# Recognition of a Nostoc beta/gamma crystallin by a helical minibinder

The target was a beta/gamma crystallin family protein from the cyanobacterium Nostoc, and the sequence used may represent a single domain of it.

Target sequence: MLNTKEYLNQLDTNLAVKKVDDEVAATYSGGRVYHTANPLDGDIILYTNPGFTGKALGIKATVVGQGDSNIGFTRGKLNGFNDKISSFIIKRGKWALYKAYKYGEFVTTYSSSQARLPSSIDNQLTSIKRVG

The binder was a 79-residue miniprotein with three helices.

Starting design: DEEAAELYEKVRQAVGKAAYELLKDPEGPKAKRALRRLLSLLRKMKKKFSRAEYRKRMREFRRVFEAGLAASSDDDDDD

The two are predicted to dock like this:
Amino acid sequence: MLNTKEYLNQLDTNLAVKKVDDEVAATYSGGRVYHTANPLDGDIILYTNPGFTGKALGIKATVVGQGDSNIGFTRGKLNGFNDKISSFIIKRGKWALYKAYKYGEFVTTYSSSQARLPSSIDNQLTSIKRVG
Amino acid sequence: DEEAAELYEKVRQAVGKAAYELLKDPEGPKAKRALRRLLSLLRKMKKKFSRAEYRKRMREFRRVFEAGLAASSDDDDDD
Repeated sequence: MLNTKEYLNQLDTNLAVKKVDDEVAATYSGGRVYHTANPLDGDIILYTNPGFTGKALGIKATVVGQGDSNIGFTRGKLNGFNDKISSFIIKRGKWALYKAYKYGEFVTTYSSSQARLPSSIDNQLTSIKRVG
Repeated sequence: DEEAAELYEKVRQAVGKAAYELLKDPEGPKAKRALRRLLSLLRKMKKKFSRAEYRKRMREFRRVFEAGLAASSDDDDDD
């Protein structure tokens, strides 16, 4: 059985794909919210379980001030994410977290990923906005 | 393709799980099992996906895995 370092080395080899270009497709929707088609393309990726598992919602915010005023809706329909978020990955930016829609009931900001949200906002996140 | 989508989801879950278990206990049996499972799934994905699609998804998974390893832990803030 391999030790952890040996497994990580194998994983790094498998994940180390040579970058052939740096083309970035920036897409802006008409609203203030851009839920990415592939959640992993988001600047922040919201997850319904701790440890970056469960259902995932990707949010793109190319400009400070952009965010999601009601994370439970995608294109006008309920998506099942309101009050369900327990972890997130931040790929870019600083994000303010709120317990009410339209950025009500501010809790805190994060600039790095959280593997488990504190009880003050776990399963209570309702809106989120990029602030840096 | 439904089969490819299911495999992609399994890999996505395995990436998150591996990062999380490494955060909690990098030398533990759960971290080792999570890494072994992830590697097994990546091998299957490499066989099932076109080379271009595989490369695209590996870049995404690497970014997420690295960001996850840099995450805060809810029980480690004071040492």

The site combined the target's N-terminal helical segment, which presented Tyr7, Leu8, Leu11 and Leu15, with a neighboring surface around Leu40, Phe52, Ile89 and Lys91. The binder's second helix lay against the N-terminal segment, its first helix ran past the target loop containing Gly54, and its third helix reached across both regions.

All structures and effects described here were computed, and none was confirmed by experiment. Each trial made one edit to the binder and was compared with the parent, the best design up to that point.

## 1. Leu42 to Met

Leu42, in the binder's second helix, only grazed the target's Leu11, Asn14 and Leu15. Changing it to Met was a predicted loss for binding. The variant could not be placed on the target with confidence, so no new contacts could be read. A branched leucine may have supported the helical packing here better than a flexible methionine.

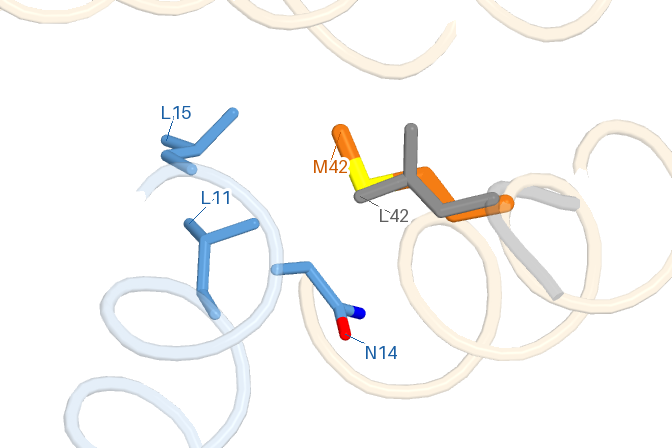
Leu42 to Met near the target's Leu11, Asn14 and Leu15, with the old side chain in gray, the new one in orange and target residues in blue. Only one of the repeated predictions is pictured each time, with dashes for its possible hydrogen bonds; the text counts only contacts that most of the models share.

## 2. Arg59 to Tyr

Arg59, in the third helix, made only glancing contact with the target's Val17. When Tyr was modeled in its place, binding appeared unaffected. The ring rested against the target's Lys19, while the binder's Leu22 and Glu60 lost their packing on the target's Leu8 and Leu40, respectively. The new contact was probably too peripheral to matter much.

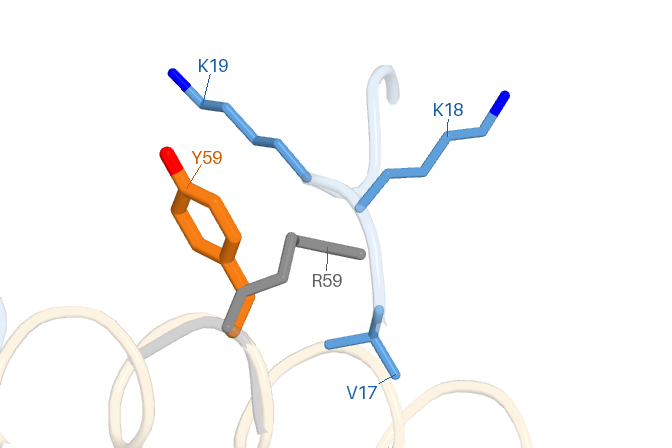
Arg59 to Tyr, with the target's Val17, Lys18 and Lys19.

## 3. Arg59 to Met

The same arginine, at the fringe of the target's Val17, was next replaced by Met. Against the parent, the computed outcome was a wash. Met59 packed on the target's Val17 and Val20, and the binder's Met58 reached Leu15, but its Glu60 and Arg63 drew away from Leu40 and Lys91. With charged, aromatic and aliphatic residues faring alike, position 59 seemed to contribute little.

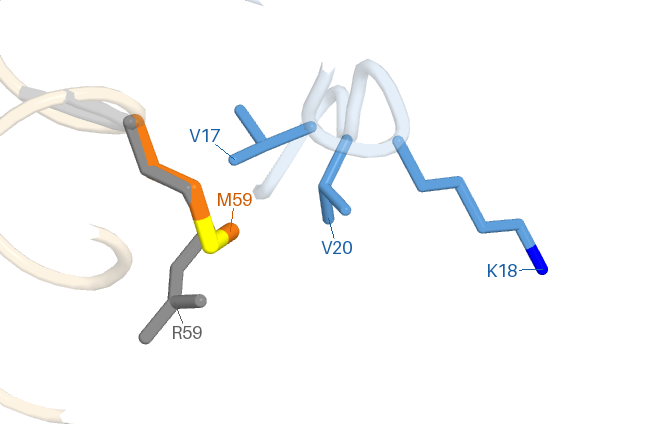
Arg59 to Met, with the target's Val17, Lys18 and Val20.

## 4. Gln13 to Arg

Gln13, in the first helix, packed on the target's Thr53 and hydrogen-bonded to the backbone of Gly54. The Arg variant was predicted to be a worse binder than the parent. Its position on the target was uncertain. A backbone partner demands fairly exact reach, and the longer, charged arginine may have been unable to reproduce the fit of the glutamine amide.

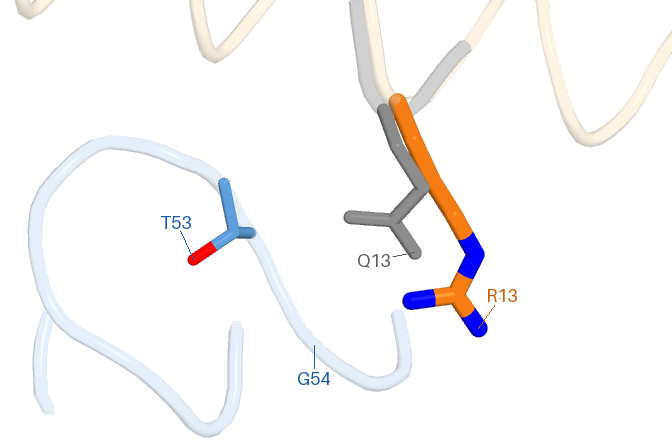
Gln13 to Arg, with the target's Thr53 and Gly54.

## 5. Tyr20 to Phe

The binder's Tyr20, in the first helix, lay on the target's Gly51 and Ala115 and hydrogen-bonded to Arg116. The prediction for Phe, which lacks the hydroxyl, was no change in binding. The ring kept its packing and added the target's Pro50, although the hydrogen bond disappeared, as did the contact of the binder's Leu22 with Leu8. The ring therefore seemed more useful than the hydroxyl.

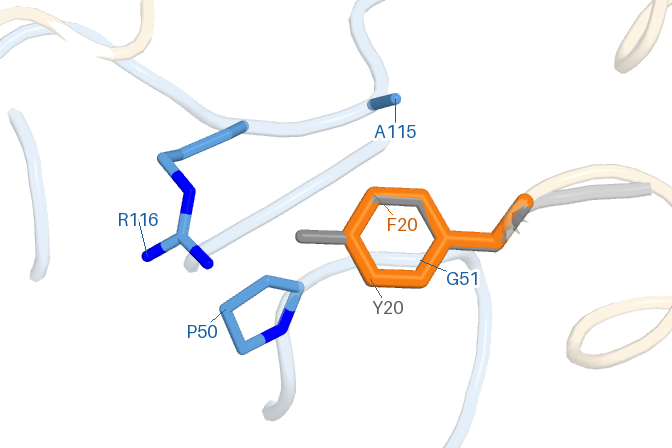
Tyr20 to Phe, with the target's Pro50, Gly51, Ala115 and Arg116.

## 6. Pro26 to Tyr

Pro26, in the loop between the first two helices, accepted a backbone hydrogen bond from the target's Thr4. With Tyr there, binding was expected to fall. No reliable bound arrangement emerged. Proline restricts the backbone, and its removal may have loosened the turn facing the target's N-terminus.

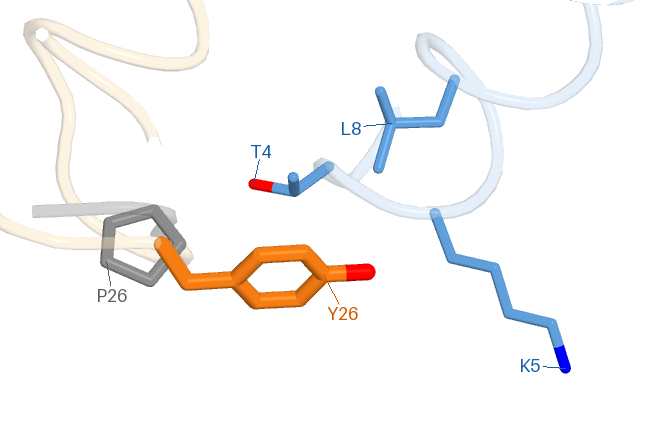
Pro26 to Tyr, with the target's Thr4, Lys5 and Leu8.

## 7. Tyr8 to Pro

The binder's Tyr8, in the first helix, hydrogen-bonded to the target's Asn38. Changing it to Pro counted as a loss for predicted binding. The modeled complex was too uncertain to interpret. Proline lacks the amide hydrogen needed within a helix, so distortion of the binder was a plausible cause, besides removal of the aromatic side chain.

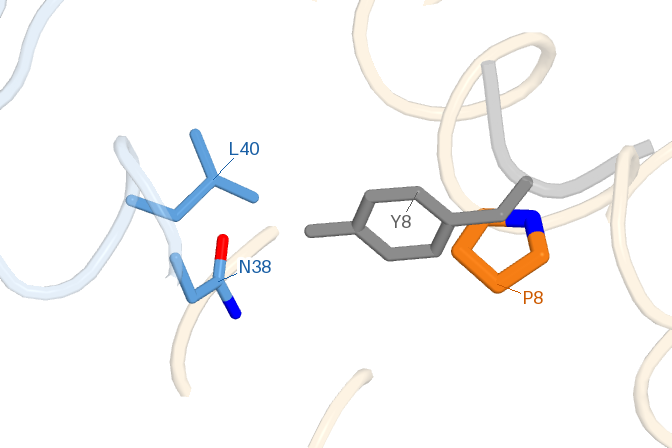
Tyr8 to Pro, with the target's Asn38 and Leu40.

## 8. Phe65 to Leu

Phe65, in the third helix, packed on the target's Leu11. Modeling Leu at this position appeared to impair binding. The variant settled into no dependable binding geometry. Leucine is also hydrophobic, but it may have been too small to fill the space that the ring occupied against the target helix.

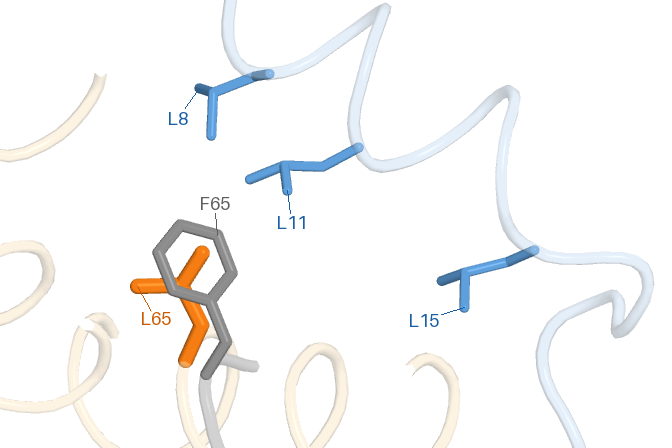
Phe65 to Leu, with the target's Leu8, Leu11 and Leu15.

## 9. Tyr8 to Phe

The binder's Tyr8, hydrogen-bond partner of the target's Asn38, was this time changed to Phe. The predicted outcome was level with the parent. Phe8 gave up that bond and packed on the target's Leu40, which the binder's Val64 no longer touched, while its Arg36 gained contact with Met1. The hydroxyl thus appeared dispensable, suggesting that proline had fared poorly through helix disruption or loss of the ring.

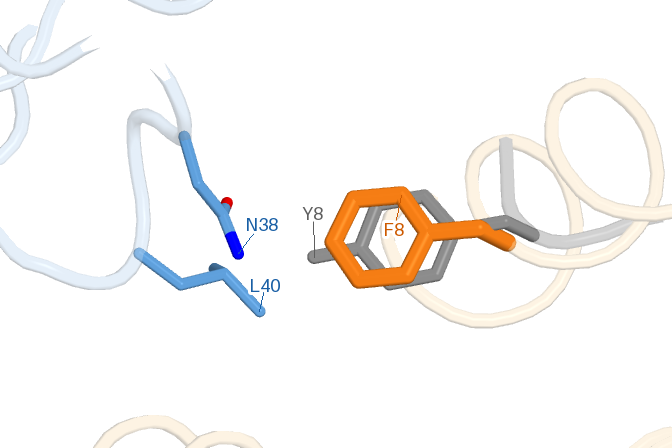
Tyr8 to Phe, with the target's Asn38 and Leu40.

## 10. Leu35 to Ala

Leu35, in the second helix, packed on the target's Tyr7 and Leu8. The Ala variant was computed to bind about as well as the parent. Ala35 still touched Tyr7 but not Leu8. The binder's Lys32 lost contact with Asn3 and Tyr7, and its Met58 shifted from Val17 to Leu15. The remaining hydrophobic contacts were perhaps enough to hold the target helix.

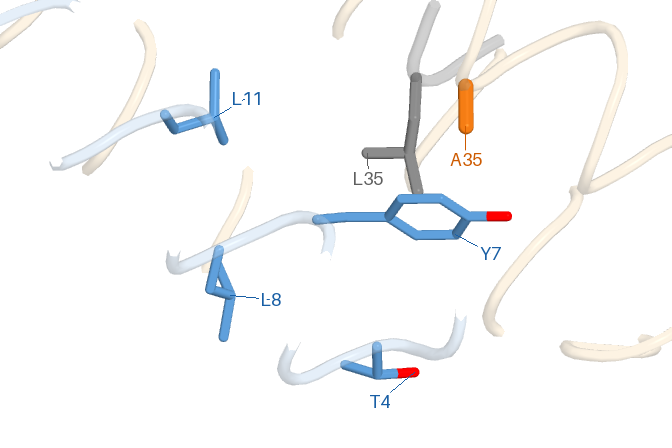
Leu35 to Ala, with the target's Thr4, Tyr7, Leu8 and Leu11.

## 11. Arg62 to Met

Arg62, in the third helix, packed on the target's Leu15. The predicted effect of Met was enhanced binding, and this variant became the parent. Met62 reached the target's Leu11 and the binder's Met58 took up Leu15, while its Leu22 and Glu60 lost their packing on Leu8 and Leu40. Methionine probably suited this leucine-rich face because it offered a long, adaptable side chain without a charge to desolvate.

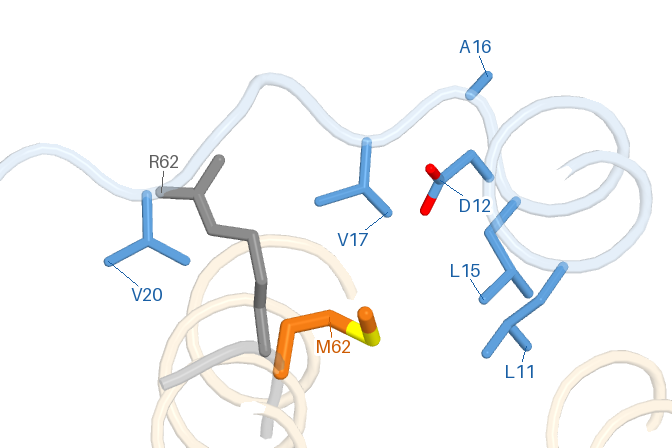
Arg62 to Met, with nearby target residues including Leu11, Leu15 and Val17.

## 12. Arg63 to Glu

In the new parent, Arg63 of the third helix formed a salt bridge with the target's Asp22 but also lay close to the positively charged Lys91. On reversing its charge with Glu, binding was expected to rise, and the edit was carried forward alongside Met62. Glu63 formed a salt bridge with Lys91. Turning that repulsion into attraction apparently outweighed the loss of the Asp22 pairing.

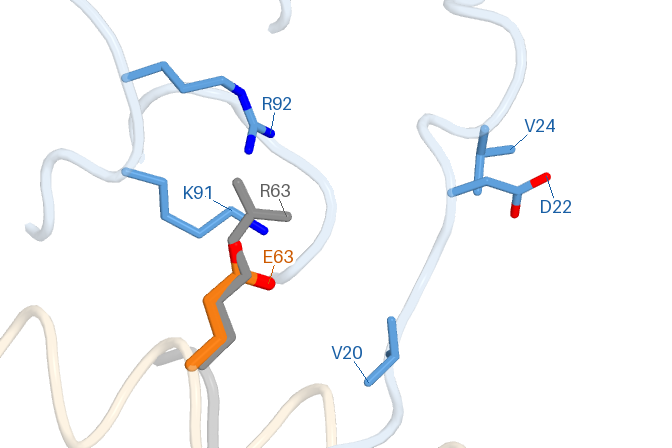
Arg63 to Glu, with nearby target residues including Asp22, Lys91 and Arg92.

## 13. Leu39 to Ala

Leu39, in the second helix, packed on the target's Tyr7, Gln10 and Leu11. Trimming it to Ala made little difference to predicted binding. Ala39 had no persistent target contact. The binder's Pro26 lost its hydrogen bond to Thr4, while its Tyr20 bonded to Arg116, a contact absent in this parent. As at position 35, a well-packed leucine seemed individually dispensable.

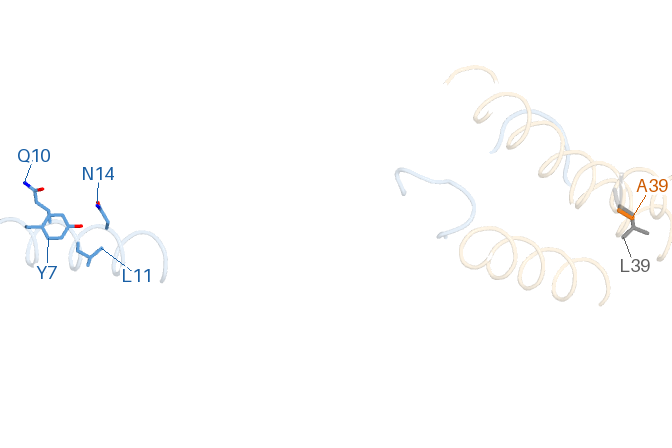
Leu39 to Ala, with the target's Tyr7, Gln10, Leu11 and Asn14.

## 14. Pro26 to Glu

The loop residue Pro26, whose backbone bonded to the target's Thr4, was changed to Glu. In the model, this appeared to weaken binding. Glu26 nevertheless packed on Thr4 and hydrogen-bonded to both its side chain and its backbone. Farther away, the binder's Ser72 lost a hydrogen bond to Gln114, and its Asp74 lost contact with Pro118. The local contacts did not explain the decline, which again suggested a role for proline in shaping the loop.

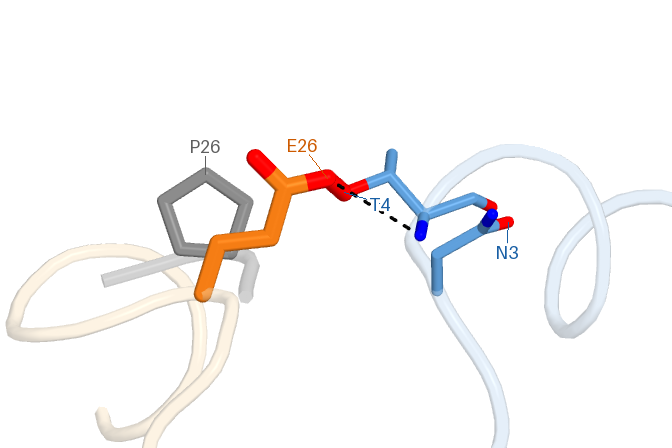
Pro26 to Glu, with the target's Asn3 and Thr4.

## 15. Lys32 to Arg

Lys32, in the second helix, rested on the target's Tyr7. For Arg, the computed comparison with the parent was a draw. Arg32 spread over the target's Asn3, Thr4 and Tyr7. The binder's Tyr20 also bonded to Arg116, while its Asp74 left Pro118. Either long, basic side chain could apparently cover this edge of the site.

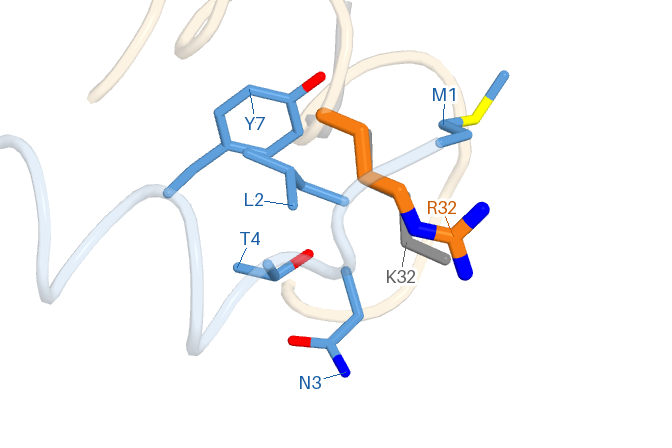
Lys32 to Arg, with the target's N-terminal residues, including Asn3, Thr4 and Tyr7.

## 16. Glu9 to Leu

Glu9, in the first helix, had no lasting contact with the target. The Leu variant was predicted to bind less well than the parent. Leu9 found no partner either, but the binder's Arg12 and Ser72 lost their hydrogen bonds to the backbones of Gly54 and Ala115, and its Ala67 left Ile89. The effect was presumably indirect, perhaps a shift in how the binder sat, and its origin remained unclear.

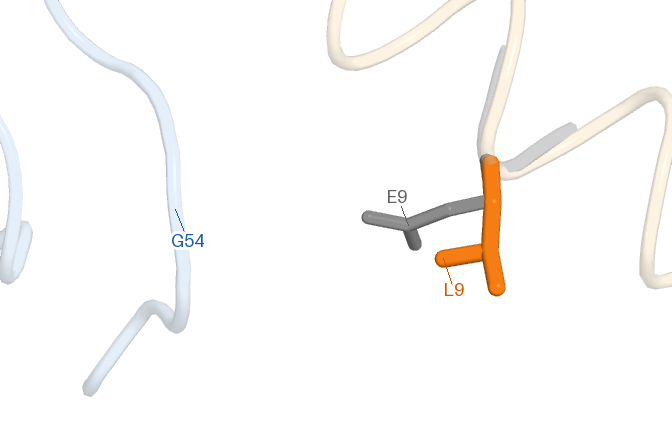
Glu9 to Leu, with the target's Gly54.

## 17. Ala67 to Tyr

Ala67, in the third helix, packed on the target's Ile89 and made a backbone hydrogen bond to Ser113. The prediction for Tyr was much stronger binding, and the variant became the parent, retaining Met62 and Glu63.

Tyr67 preserved those contacts, packed on the target's Lys91 and hydrogen-bonded to its backbone. The ring probably filled space that alanine had left empty, with the hydroxyl anchoring its tip. The binder's Tyr20 also bonded to Arg116, but that had occurred without benefit in trials 13 and 15, making it a less likely explanation.

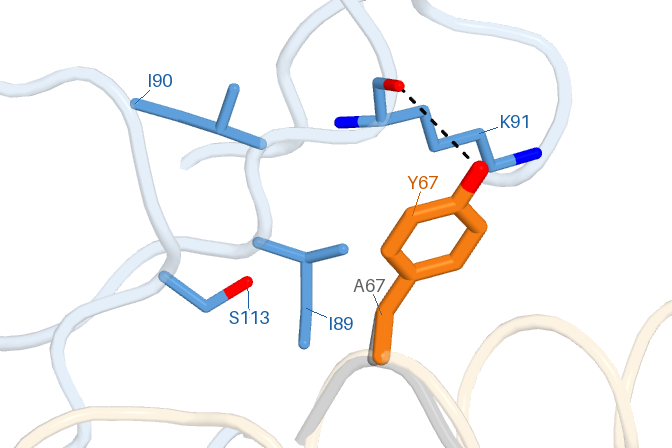
Ala67 to Tyr, with the target's Ile89, Ile90, Lys91 and Ser113.

## 18. Lys32 to Arg

In the parent carrying Tyr67, Lys32 packed on the target's Asn3 and Tyr7. With Arg substituted here again, binding was expected to hold. Arg32 touched the same residues, supporting the view that lysine and arginine were interchangeable at this position.

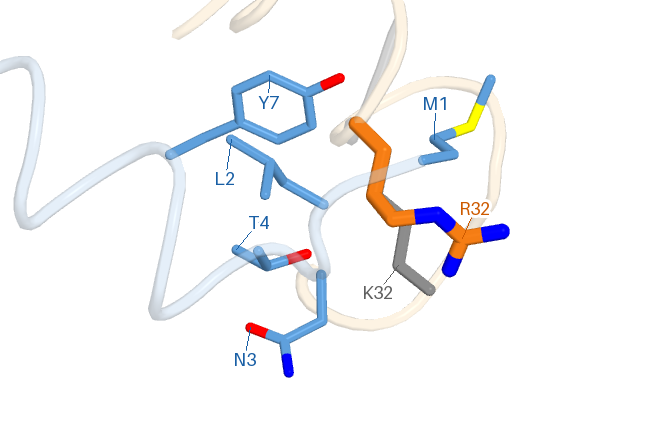
Lys32 to Arg, with the target's Met1, Leu2, Asn3, Thr4 and Tyr7.

## 19. Pro26 to Tyr

Pro26 still made its backbone hydrogen bond to the target's Thr4 when Tyr was tried in this parent. The edit was a large predicted loss for binding. Tyr26 kept the bond and added packing on the target's Thr4 and Leu8, so the contacts did not account for the result. Every replacement of this proline had fared worse, which pointed to its control of loop conformation as the likely reason.

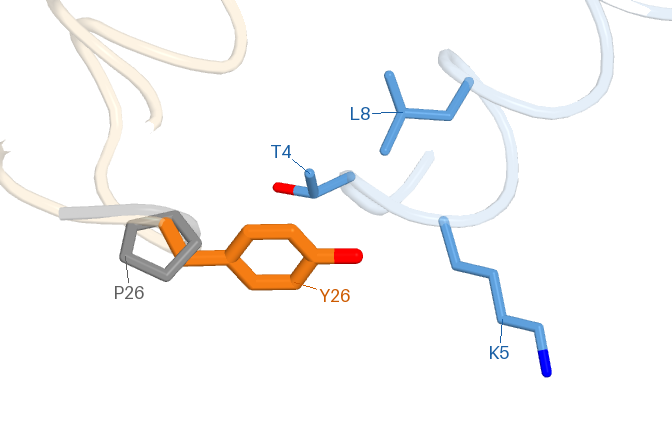
Pro26 to Tyr, with the target's Thr4, Lys5 and Leu8.

## The resulting design

The best design came from trial 17 and combined Arg62 to Met, Arg63 to Glu and Ala67 to Tyr, all in the third helix. It was predicted to bind far better than the starting design, with a confidently modeled interface.

Final design: DEEAAELYEKVRQAVGKAAYELLKDPEGPKAKRALRRLLSLLRKMKKKFSRAEYRKRMREFMEVFEYGLAASSDDDDDD

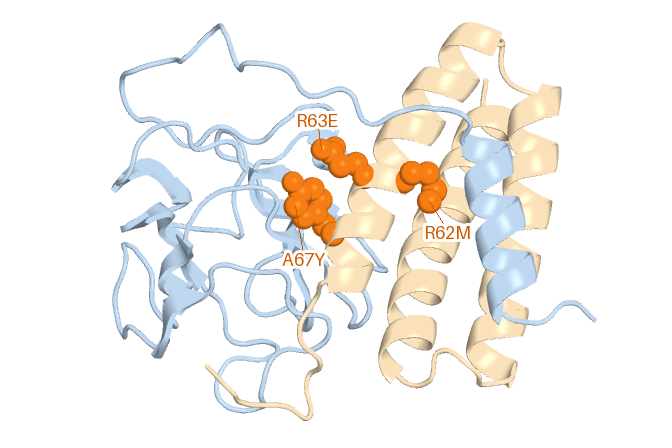
The final complex, with the target in pale blue, the binder in pale orange and the side chains that differ from the start as orange spheres.

## What the target wanted from a binder

The predictions favored a third helix matched to two different surfaces. Against the target's Leu11 and Leu15, they favored uncharged, hydrophobic bulk, supplied by the binder's Met62 and Phe65. Near the target's Ile89 and Lys91, they favored an acidic residue at position 63 and, most strongly, a tyrosine at 67 that could both pack and hydrogen-bond to the backbone. Between these surfaces, the binder's Phe61 and Val64 covered the target's Leu40, although neither was varied.

Elsewhere in the binder, the predictions favored keeping Gln13 against the target's Gly54 backbone, Pro26 in the loop, and Glu9 and Leu42 despite their slight or absent contacts. Positions 8 and 20 accepted either Tyr or Phe, position 32 accepted Lys or Arg, and position 59 was permissive. Leu35 and Leu39 could each be shortened, but were not tested together.

The changes to avoid, by these predictions, were a proline within the first helix, a smaller residue in place of Phe65, an arginine at 13, a positive charge facing the target's Lys91, and replacement of the loop proline, even by a residue that touched more of the target.